# A nanobody against a Campylobacter nitroreductase

Our target was a nitroreductase family protein from Campylobacter.

Target sequence: MNFKEALNFRHACKVFDENKKINSADFDDILEAGRLAPSSMGMQPWEFEVVEDKELLQNLKKACWDQVQITTASKVVVIYAKIDDLRASSDYAKSIICSRKDKSEDEQKAYLQKYANMLKDNEGTSDKELFGWARAQCYLAAQNMMMQAAFLGIDSCPMEGFVRGQLEGVLGIDTKQKRVALVLTFGYRKNTISQKYRRDIKDIVSYR

Starting nanobody, numbered sequentially along the chain: EVQLVESGGGLVQAGGSLRLSCVASGIIISDHTLAWYRQPPGNERDWVATIRGSSTYYADSVKGRFTVSRDNAKNTLYLQMNSLEPEDTATYYCWDRKEKIWGQGTLVTVSS

The two are predicted to dock like this:
């Protein structure tokens, strides 16, 4: 399968075949694709939680307007956007920047200051602003995962249709630390694929 | 070695109140996210409430009537249930997110 074929294979799968499970090697490849995704300033502002507990999945489904992708999927991945860890003063931000072992301490301090200035001047430092910025990065990881799945012949569905307070309450997360960016489901389609509809390329691309 | 033991269930009339307890052993509950779930007869377990640090979260069906709290000195999670309705009849379970364990449950029956 080439990349163009994978682009056409990937679609929002609404019902999975519950009798077909993704093998562990294929799922490890999907998670690795998310890990390798690019992010602004390399901050990697995400966490991935694979939810397997049946009681949790039933209650996540309720928070997702009873969408059956949650309970028919082989794998359910909650992608979190970090918040407090993205503050320039955080141990996480320092750790990410110091992981650049090819840089001197002075270069690492300069990069941390550049990051702090980017937040202050451009993105903002409120919880809402950090969440919005981090969430945008999480969609890069999500798209990498879905494309890797497509290359493996695995279907997926990206889900934003949830009641946030209820979903995050069921998940039991600290919303000062992180919030749900989206929910990804993976599996094998039960039904034939529907036709893709996209605007003409001439309607969305301009040159200057 | 990690255990959650619920108690305080029983029979109560509609409009009444009841307080459930969940005593934890093998963990320090102040460091954990804890939740109450309930299972009505013949149904699935439904999320009721979650406590994490000082933050609390409630299912819409119980907001304003139920309060989750904990006493760190007693290593105990509580669920205060007020204005009880027959629809609140269920076995109530304590759950720990980190350890992924359930208590054995305590039955609450609300009579009309």
């Amino acid at each position: 399968m080439n990349f163009k074929e994978a682009l056409n294979f990937r679609h929002a799968c609404k019902v999975f075949d519950e009798n077909k499970k993704i093998n562990s090697a294929d799922f490890d490849d999907i998670l690795e694709a998310g890990r390798l995704a690019p992010s602004s300033m390399g901050m990697q502002p995400w966490e991935f939680e694979v939810v397997e507990d049946k009681e949790l999945l039933q209650n996540l489904k309720k928070a997702c307007w009873d969408q059956v992708q949650i309970t028919t999927a082989s794998k359910v991945v909650v992608i979190y956007a970090k918040i407090d860890d993205l503050r320039a003063s955080s141990d996480y931000a320092k750790s990410i920047i110091c992981s650049r072992k090819d840089k001197s301490e002075d270069e690492q301090k300069a990069y941390l200051q550049k990051y702090a200035n980017m937040l202050k001047d451009n993105e903002g430092t409120s919880d809402k602003e950090l969440f919005g910025w981090a969430r945008a990065q999480c969609y890069l990881a999500a798209q990498n995962m879905m494309m890797q799945a497509a290359f493996l012949g695995i279907d997926s569905c990206p889900m934003e249709g949830f009641v946030r307070g209820q979903l995050e309450g069921v998940l039991g997360i600290d919303t000062k630390q992180k919030r749900v960016a989206l929910v990804l489901t993976f599996g094998y389609r039960k039904n034939t694929i529907s036709q893709k509809y996209r605007r003409d390329i001439k309607d969305i691309v301009s040159y200057r | 070695e990690v255990q959650l033991v619920e108690s305080g269930g029983g029979l109560v009339q509609a409009g009444g109140s009841l307080r459930l307890s969940c005593v934890a052993s093998g963990i320090i509950i102040s460091d954990h996210t804890l939740a109450w779930y309930r299972q009505p007869p013949g149904n699935e377990r439904d999320w009721v409430a979650t406590i994490r640090g000082s933050s609390t979260y409630y299912a819409d069906s119980v907001k304003g009537r139920f309060t989750v709290s904990r006493d760190n000195a007693k290593n105990t999670l509580y669920l205060q249930m007020n204005s009880l309705e027959p629809e609140d009849t269920a076995t109530y379970y304590c759950w720990d997110r980190k350890e992924k364990i359930w208590g054995q449950g305590t039955l609450v029956t609300v009579s009309s």

Every structure and binding outcome here was predicted, and none was measured.

## CDR2 and CDR3 against the target

We began with two nanobody substitutions, Y57→D and W95→K. Y57, in CDR2, lay against target G169 and hydrogen-bonded to T175, while W95, in CDR3, touched target L56. The modeled complex suggested much looser binding than for the template, our best design so far. No reliable pose emerged. Trading aromatic surfaces for charges probably cost packing, though we could not tell which substitution mattered more.

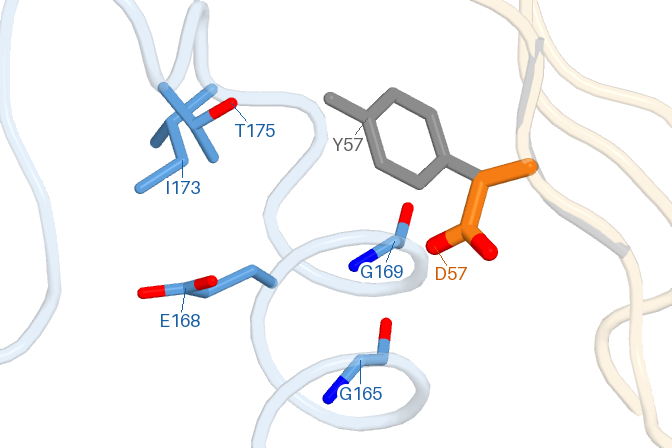
Y57→D laid onto the template's pose near G169 and T175, with the old side chain gray, the new one orange and target residues blue. Throughout, dashed lines are the polar contacts of just the one model drawn; a bond that most other predictions lack is treated as absent in the text.

Next came R97→E. This CDR3 arginine formed a salt bridge with target E49, hydrogen-bonded to the L171 backbone and rested on L171 and G172. The predicted effect on binding, judged against the template, was a large reduction. The mutant found no dependable pose, plausibly because it brought a negative charge toward E49.

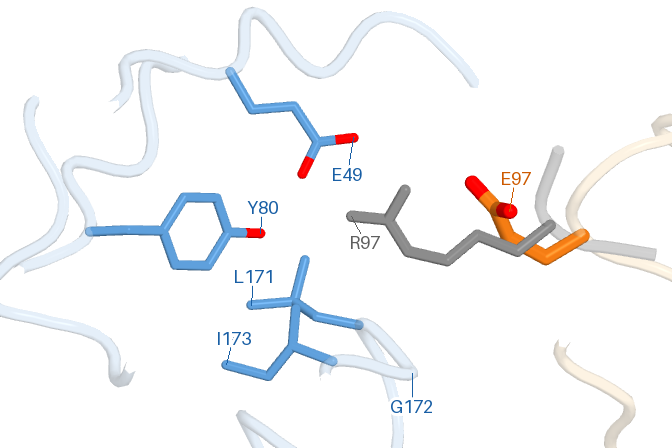
R97→E with target E49, L171 and G172.

Then we took R52→P with R97→F, replacing that same arginine and one in CDR2 that formed a salt bridge with target D174. What we saw in the prediction was much tighter binding, and this became the template. P52 sat against target I173 and D174, and F97 covered V170, L171 and G172. Elsewhere, nanobody R45 gained a salt bridge to target E55 and CDR2 added packing, while T33 lost a hydrogen bond and W102 left E55. Nonpolar packing seemed to suit this surface better than the arginines' salt bridges, but the credit belonged to the pair.

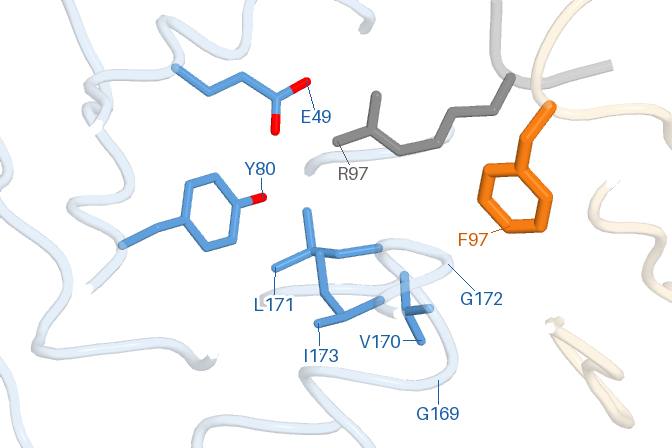
R97→F with target E49, V170, L171 and G172.

T50→I and Y57→E both fell in CDR2. T50 touched target G169 and hydrogen-bonded to its backbone; Y57 now lay across G165, E168 and G169 and hydrogen-bonded to the I173 backbone. The pair left the predicted hold far looser than the template's, with no trustworthy pose. Isoleucine lacks threonine's hydroxyl, and glutamate put an acid near target E168, so either could have been responsible.

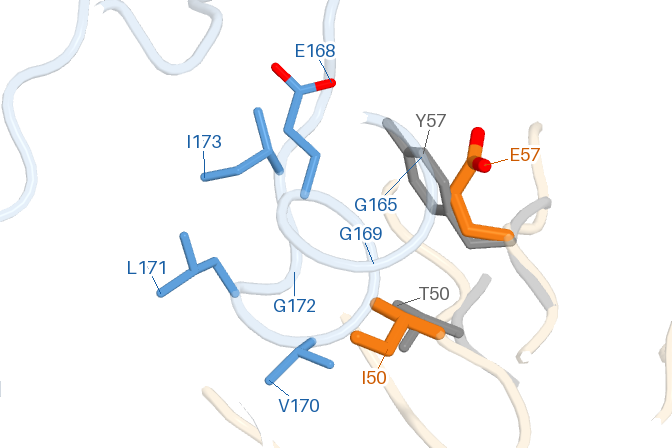
T50→I and Y57→E laid onto the template's pose near target E168, G169 and I173.

P52→L replaced the proline resting on target I173 and D174. Modeling suggested that binding loosened sharply relative to the template, and the mutant could not be placed reliably. Arginine had been accommodated here, so size alone was a poor explanation. Perhaps leucine's forked end fitted badly.

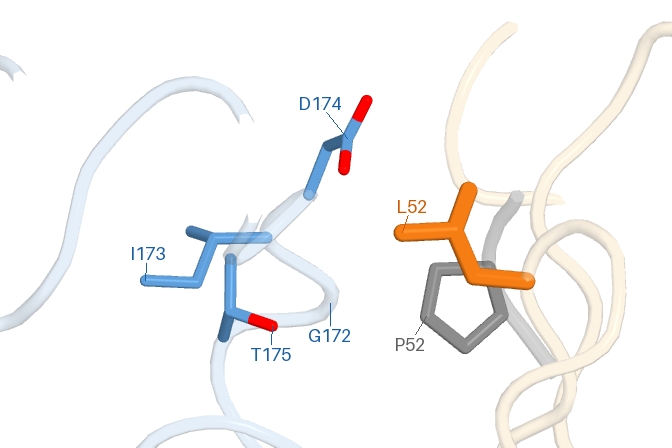
P52→L with target I173 and D174.

Y57→F removed just the hydroxyl from the ring that covered target G165, E168 and G169 and bonded to I173. The predicted effect, against the template, was about neutral, and we kept tyrosine. F57 touched G165, G169 and T175 without the hydrogen bond. That suggested the ring did most of the work, as glycines expose backbone on which a flat side chain can lie.

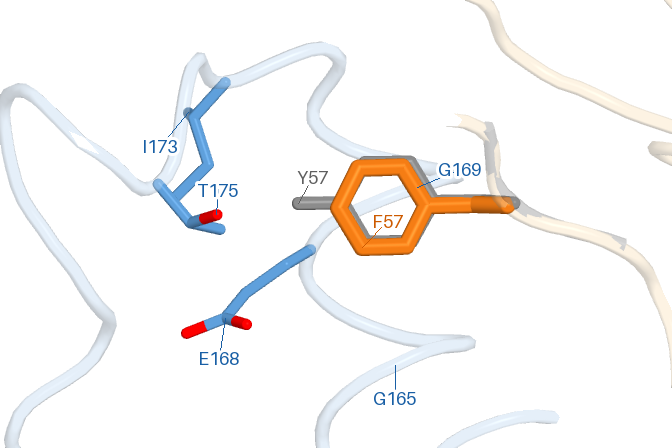
Y57→F with target G165, G169, I173 and T175.

With F97→N, we exchanged the ring covering target V170, L171 and G172 for a small amide. The prediction showed much looser binding than the template's. N97 only grazed L171 and G172, although nanobody T33 regained its hydrogen bond to the G172 backbone. This single substitution argued that broad nonpolar coverage mattered here.

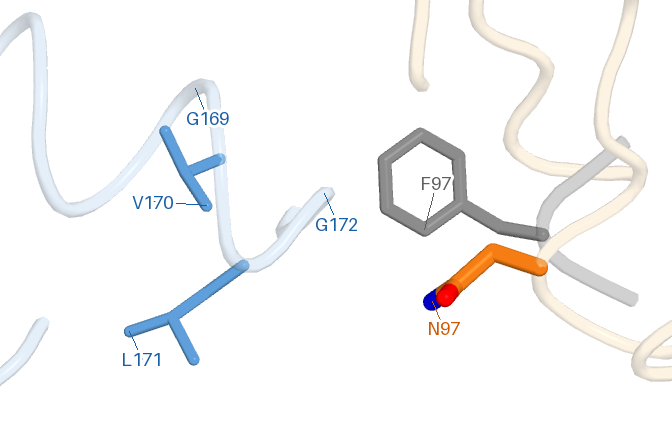
F97→N with target V170, L171 and G172.

## Along CDR2 and its neighbors

A59→N changed a nanobody residue that had no steady contact with the target. It left the modeled hold tighter than the template's, and we carried it forward. The new asparagine only brushed target Q166. A polar amide may suit that neighbor, but so faint a contact did not really explain the gain.

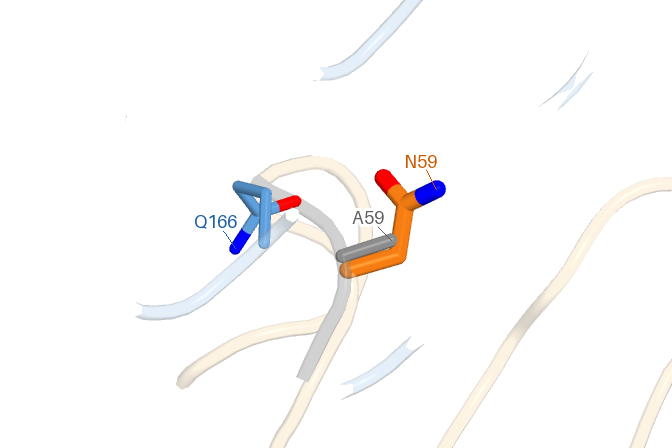
A59→N with target Q166.

We then combined P52→T and S55→I. The proline touched target I173 and D174, while the serine made no lasting contact. The modeled complex suggested tighter binding than the template's, so this mutant took its place. T52 stayed against D174, and I55 reached D174 and T175. The added packing offered a likely reason, though neither substitution was tested alone.

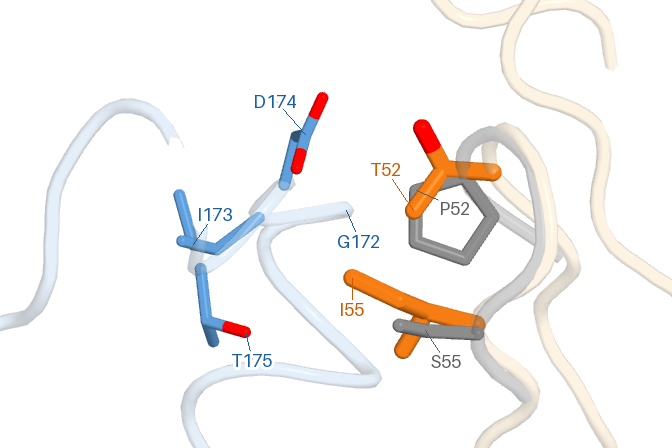
P52→T and S55→I with target I173, D174 and T175.

I55→Y came with Y58→E. I55 rested on target D174 and T175, and Y58 hydrogen-bonded through its backbone to Q166. The predicted effect was a reduction in binding from the template. E58 kept the backbone bond, but Y55 merely skimmed D174, T175 and K176. The ring may have fitted less snugly than isoleucine, or the new charge may have been unwelcome.

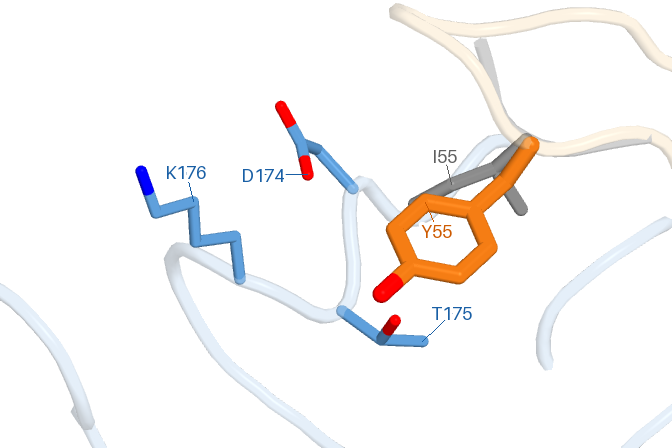
I55→Y with target D174, T175 and K176.

For T52→L with Y57→Q, we replaced the threonine on target D174 and the ring over G165, E168 and G169. What the prediction gave us was far looser binding than the template's, with no credible pose. Leucine at 52 had already fared badly alone, so we could not say how much losing the ring added.

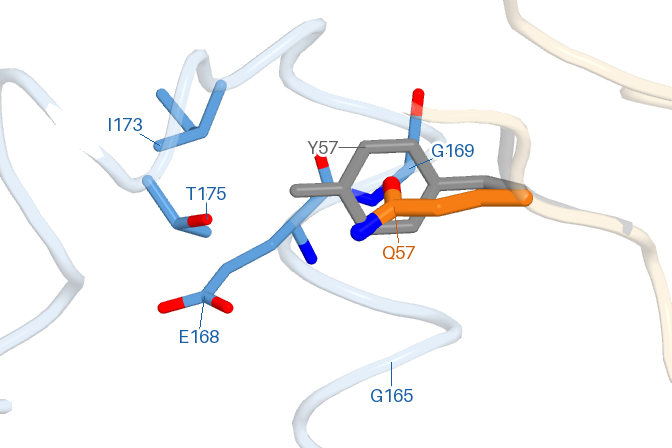
Y57→Q laid onto the template's pose near target G165, E168 and G169.

I55→S and F97→R restored two starting residues, in place of side chains lying on target D174 and T175 and on V170, L171 and G172. They left the predicted hold much looser than the template's. R97 recovered its salt bridge to E49 and hydrogen bond to L171, S55 made only glancing contacts, and nanobody S54 bonded to D174. Those polar gains apparently could not repay the lost packing.

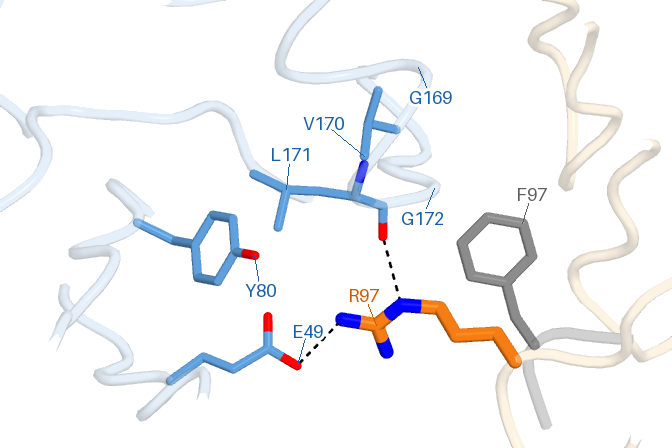
F97→R with target E49, V170, L171 and G172.

## The three CDRs around target G172

T33→V altered the CDR1 residue touching target G172, and its partner I55→G removed the side chain on D174 and T175. Modeling suggested looser binding than the template's. V33 still touched G172, but G55 had no stable contact. Nanobody S54 picked up D174 and K176, while E44 lost target Q58. The missing isoleucine seemed the likelier cause, though it was not isolated.

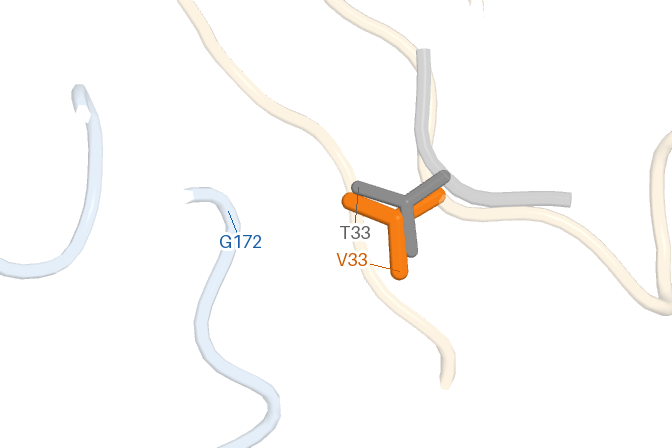
T33→V with target G172.

I55→Y returned alongside F97→L, again replacing the residues on target D174 and T175 and on V170 through G172. The computed effect, against the template, was a large reduction in binding. Y55 lay on D174 and K176, L97 scarcely reached L171 and G172, and nanobody T50 lost its packing on G169. Being nonpolar was perhaps not enough at 97, although the tyrosine may have shared the blame.

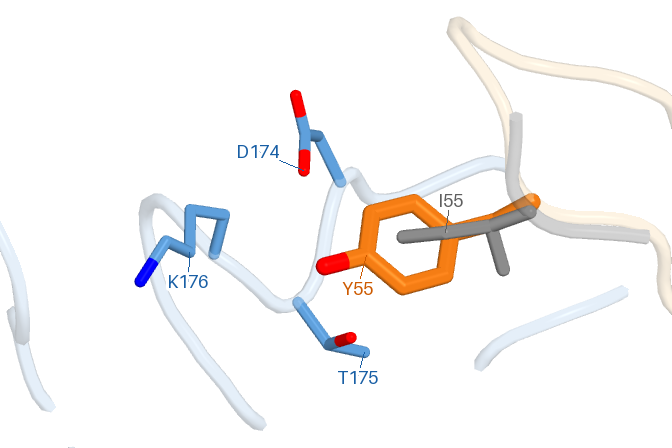
I55→Y with target D174, T175 and K176.

T52→N and N59→K changed the nanobody residues that touched target D174 and brushed Q166. Here the prediction showed much looser binding than the template's. Both new residues kept those contacts, yet I55 lost D174 and Y58 lost its backbone bond to Q166. One or both substitutions may have nudged CDR2 out of position.

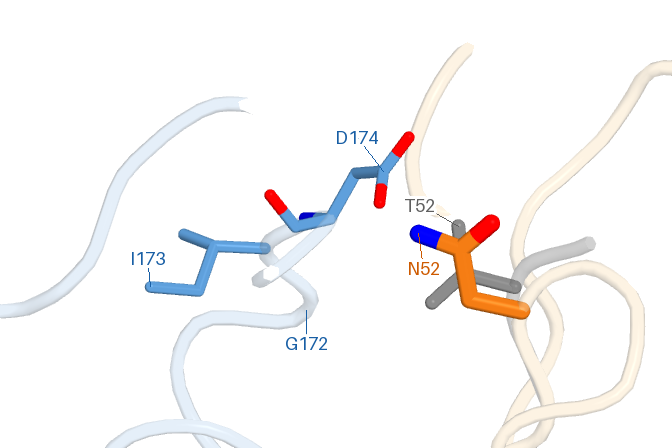
T52→N with target G172, I173 and D174.

Y57→L and F97→V replaced the rings over target G165, E168 and G169 and over V170 through G172. This left the modeled hold far looser than the template's. L57 kept E168 and G169, while V97 hardly met L171 and G172. Framework contacts went too: nanobody E44 left target Q58, and R45 and W47 lost their backbone bonds to target N59. The smaller side chains probably seated the whole nanobody less well.

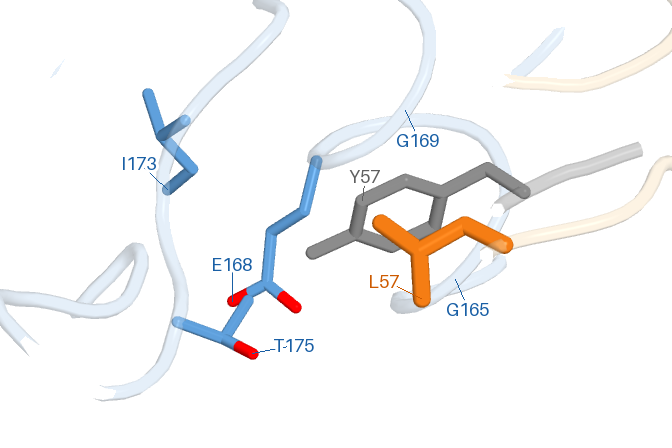
Y57→L with target G165, E168 and G169.

T33→N changed only the CDR1 residue resting on target G172. The modeled complex suggested essentially unchanged binding, and the template stayed. N33 hydrogen-bonded to the G172 backbone and nanobody S54 to D174, while I55 lost its D174 contact. These gains and losses may simply have balanced.

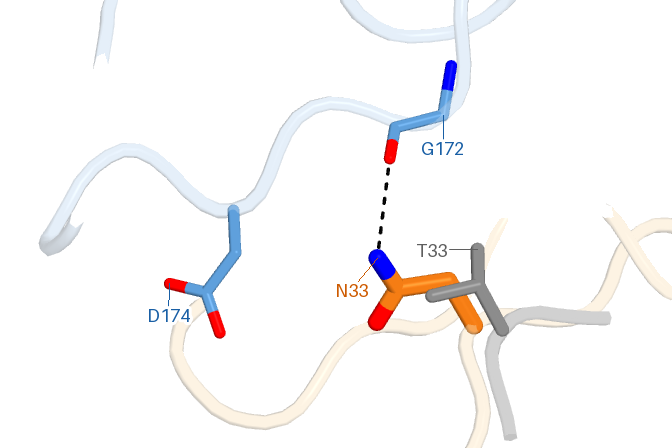
T33→N with target G172 and D174.

T50→I with Y58→F changed the residue hydrogen-bonded to target G169 and the one whose backbone bonded to Q166. The predicted effect was a large reduction from the template, and no convincing pose appeared. Phenylalanine could in principle have kept a backbone bond, so suspicion fell on isoleucine, which had also appeared in an earlier mutant without a pose. It was never tested alone.

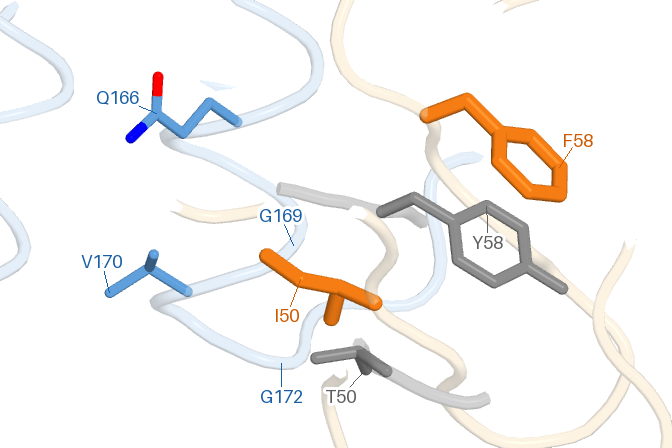
T50→I and Y58→F with target Q166 and G169.

## The whole interface

The best design carried R52→T, S55→I, A59→N and R97→F, and was predicted, with a confident interface, to bind far better than the start.

Final sequence: EVQLVESGGGLVQAGGSLRLSCVASGIIISDHTLAWYRQPPGNERDWVATITGSITYYNDSVKGRFTVSRDNAKNTLYLQMNSLEPEDTATYYCWDFKEKIWGQGTLVTVSS

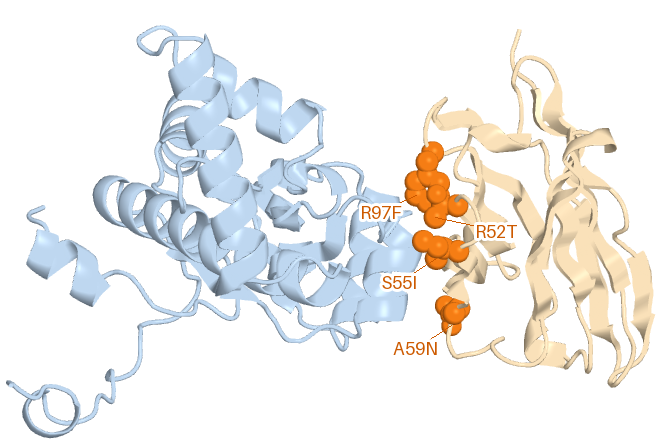
The final complex, with the target pale blue, the nanobody pale orange and side chains that differ from the start as orange spheres.

So what did this target want? The predictions favored close packing along its stretch from G165 to T175. Above all, they favored aromatic rings on the nanobody: phenylalanine at 97 over target V170, L171 and G172, and tyrosine or phenylalanine at 57 over G165 and G169. In CDR2 they also favored threonine at 50, bonded to the G169 backbone, threonine at 52 together with isoleucine at 55 beside D174, and asparagine at 59. Position 33 accepted threonine or asparagine.

The framework supplied further contacts whose importance went untested. Nanobody R45 and D46 formed salt bridges with target E55 and K62, W47 lay on Q166, G169 and V170, and D60 bonded to Q166.

The predictions argued against leucine at 52 and acidic or small polar residues at 97. Less directly, since these came in pairs, they disfavored isoleucine at 50, nonaromatic residues at 57, aliphatic residues at 97, and tyrosine or very small residues at 55. Above all, they warned against giving up well-fitted packing for a salt bridge or an extra hydrogen bond.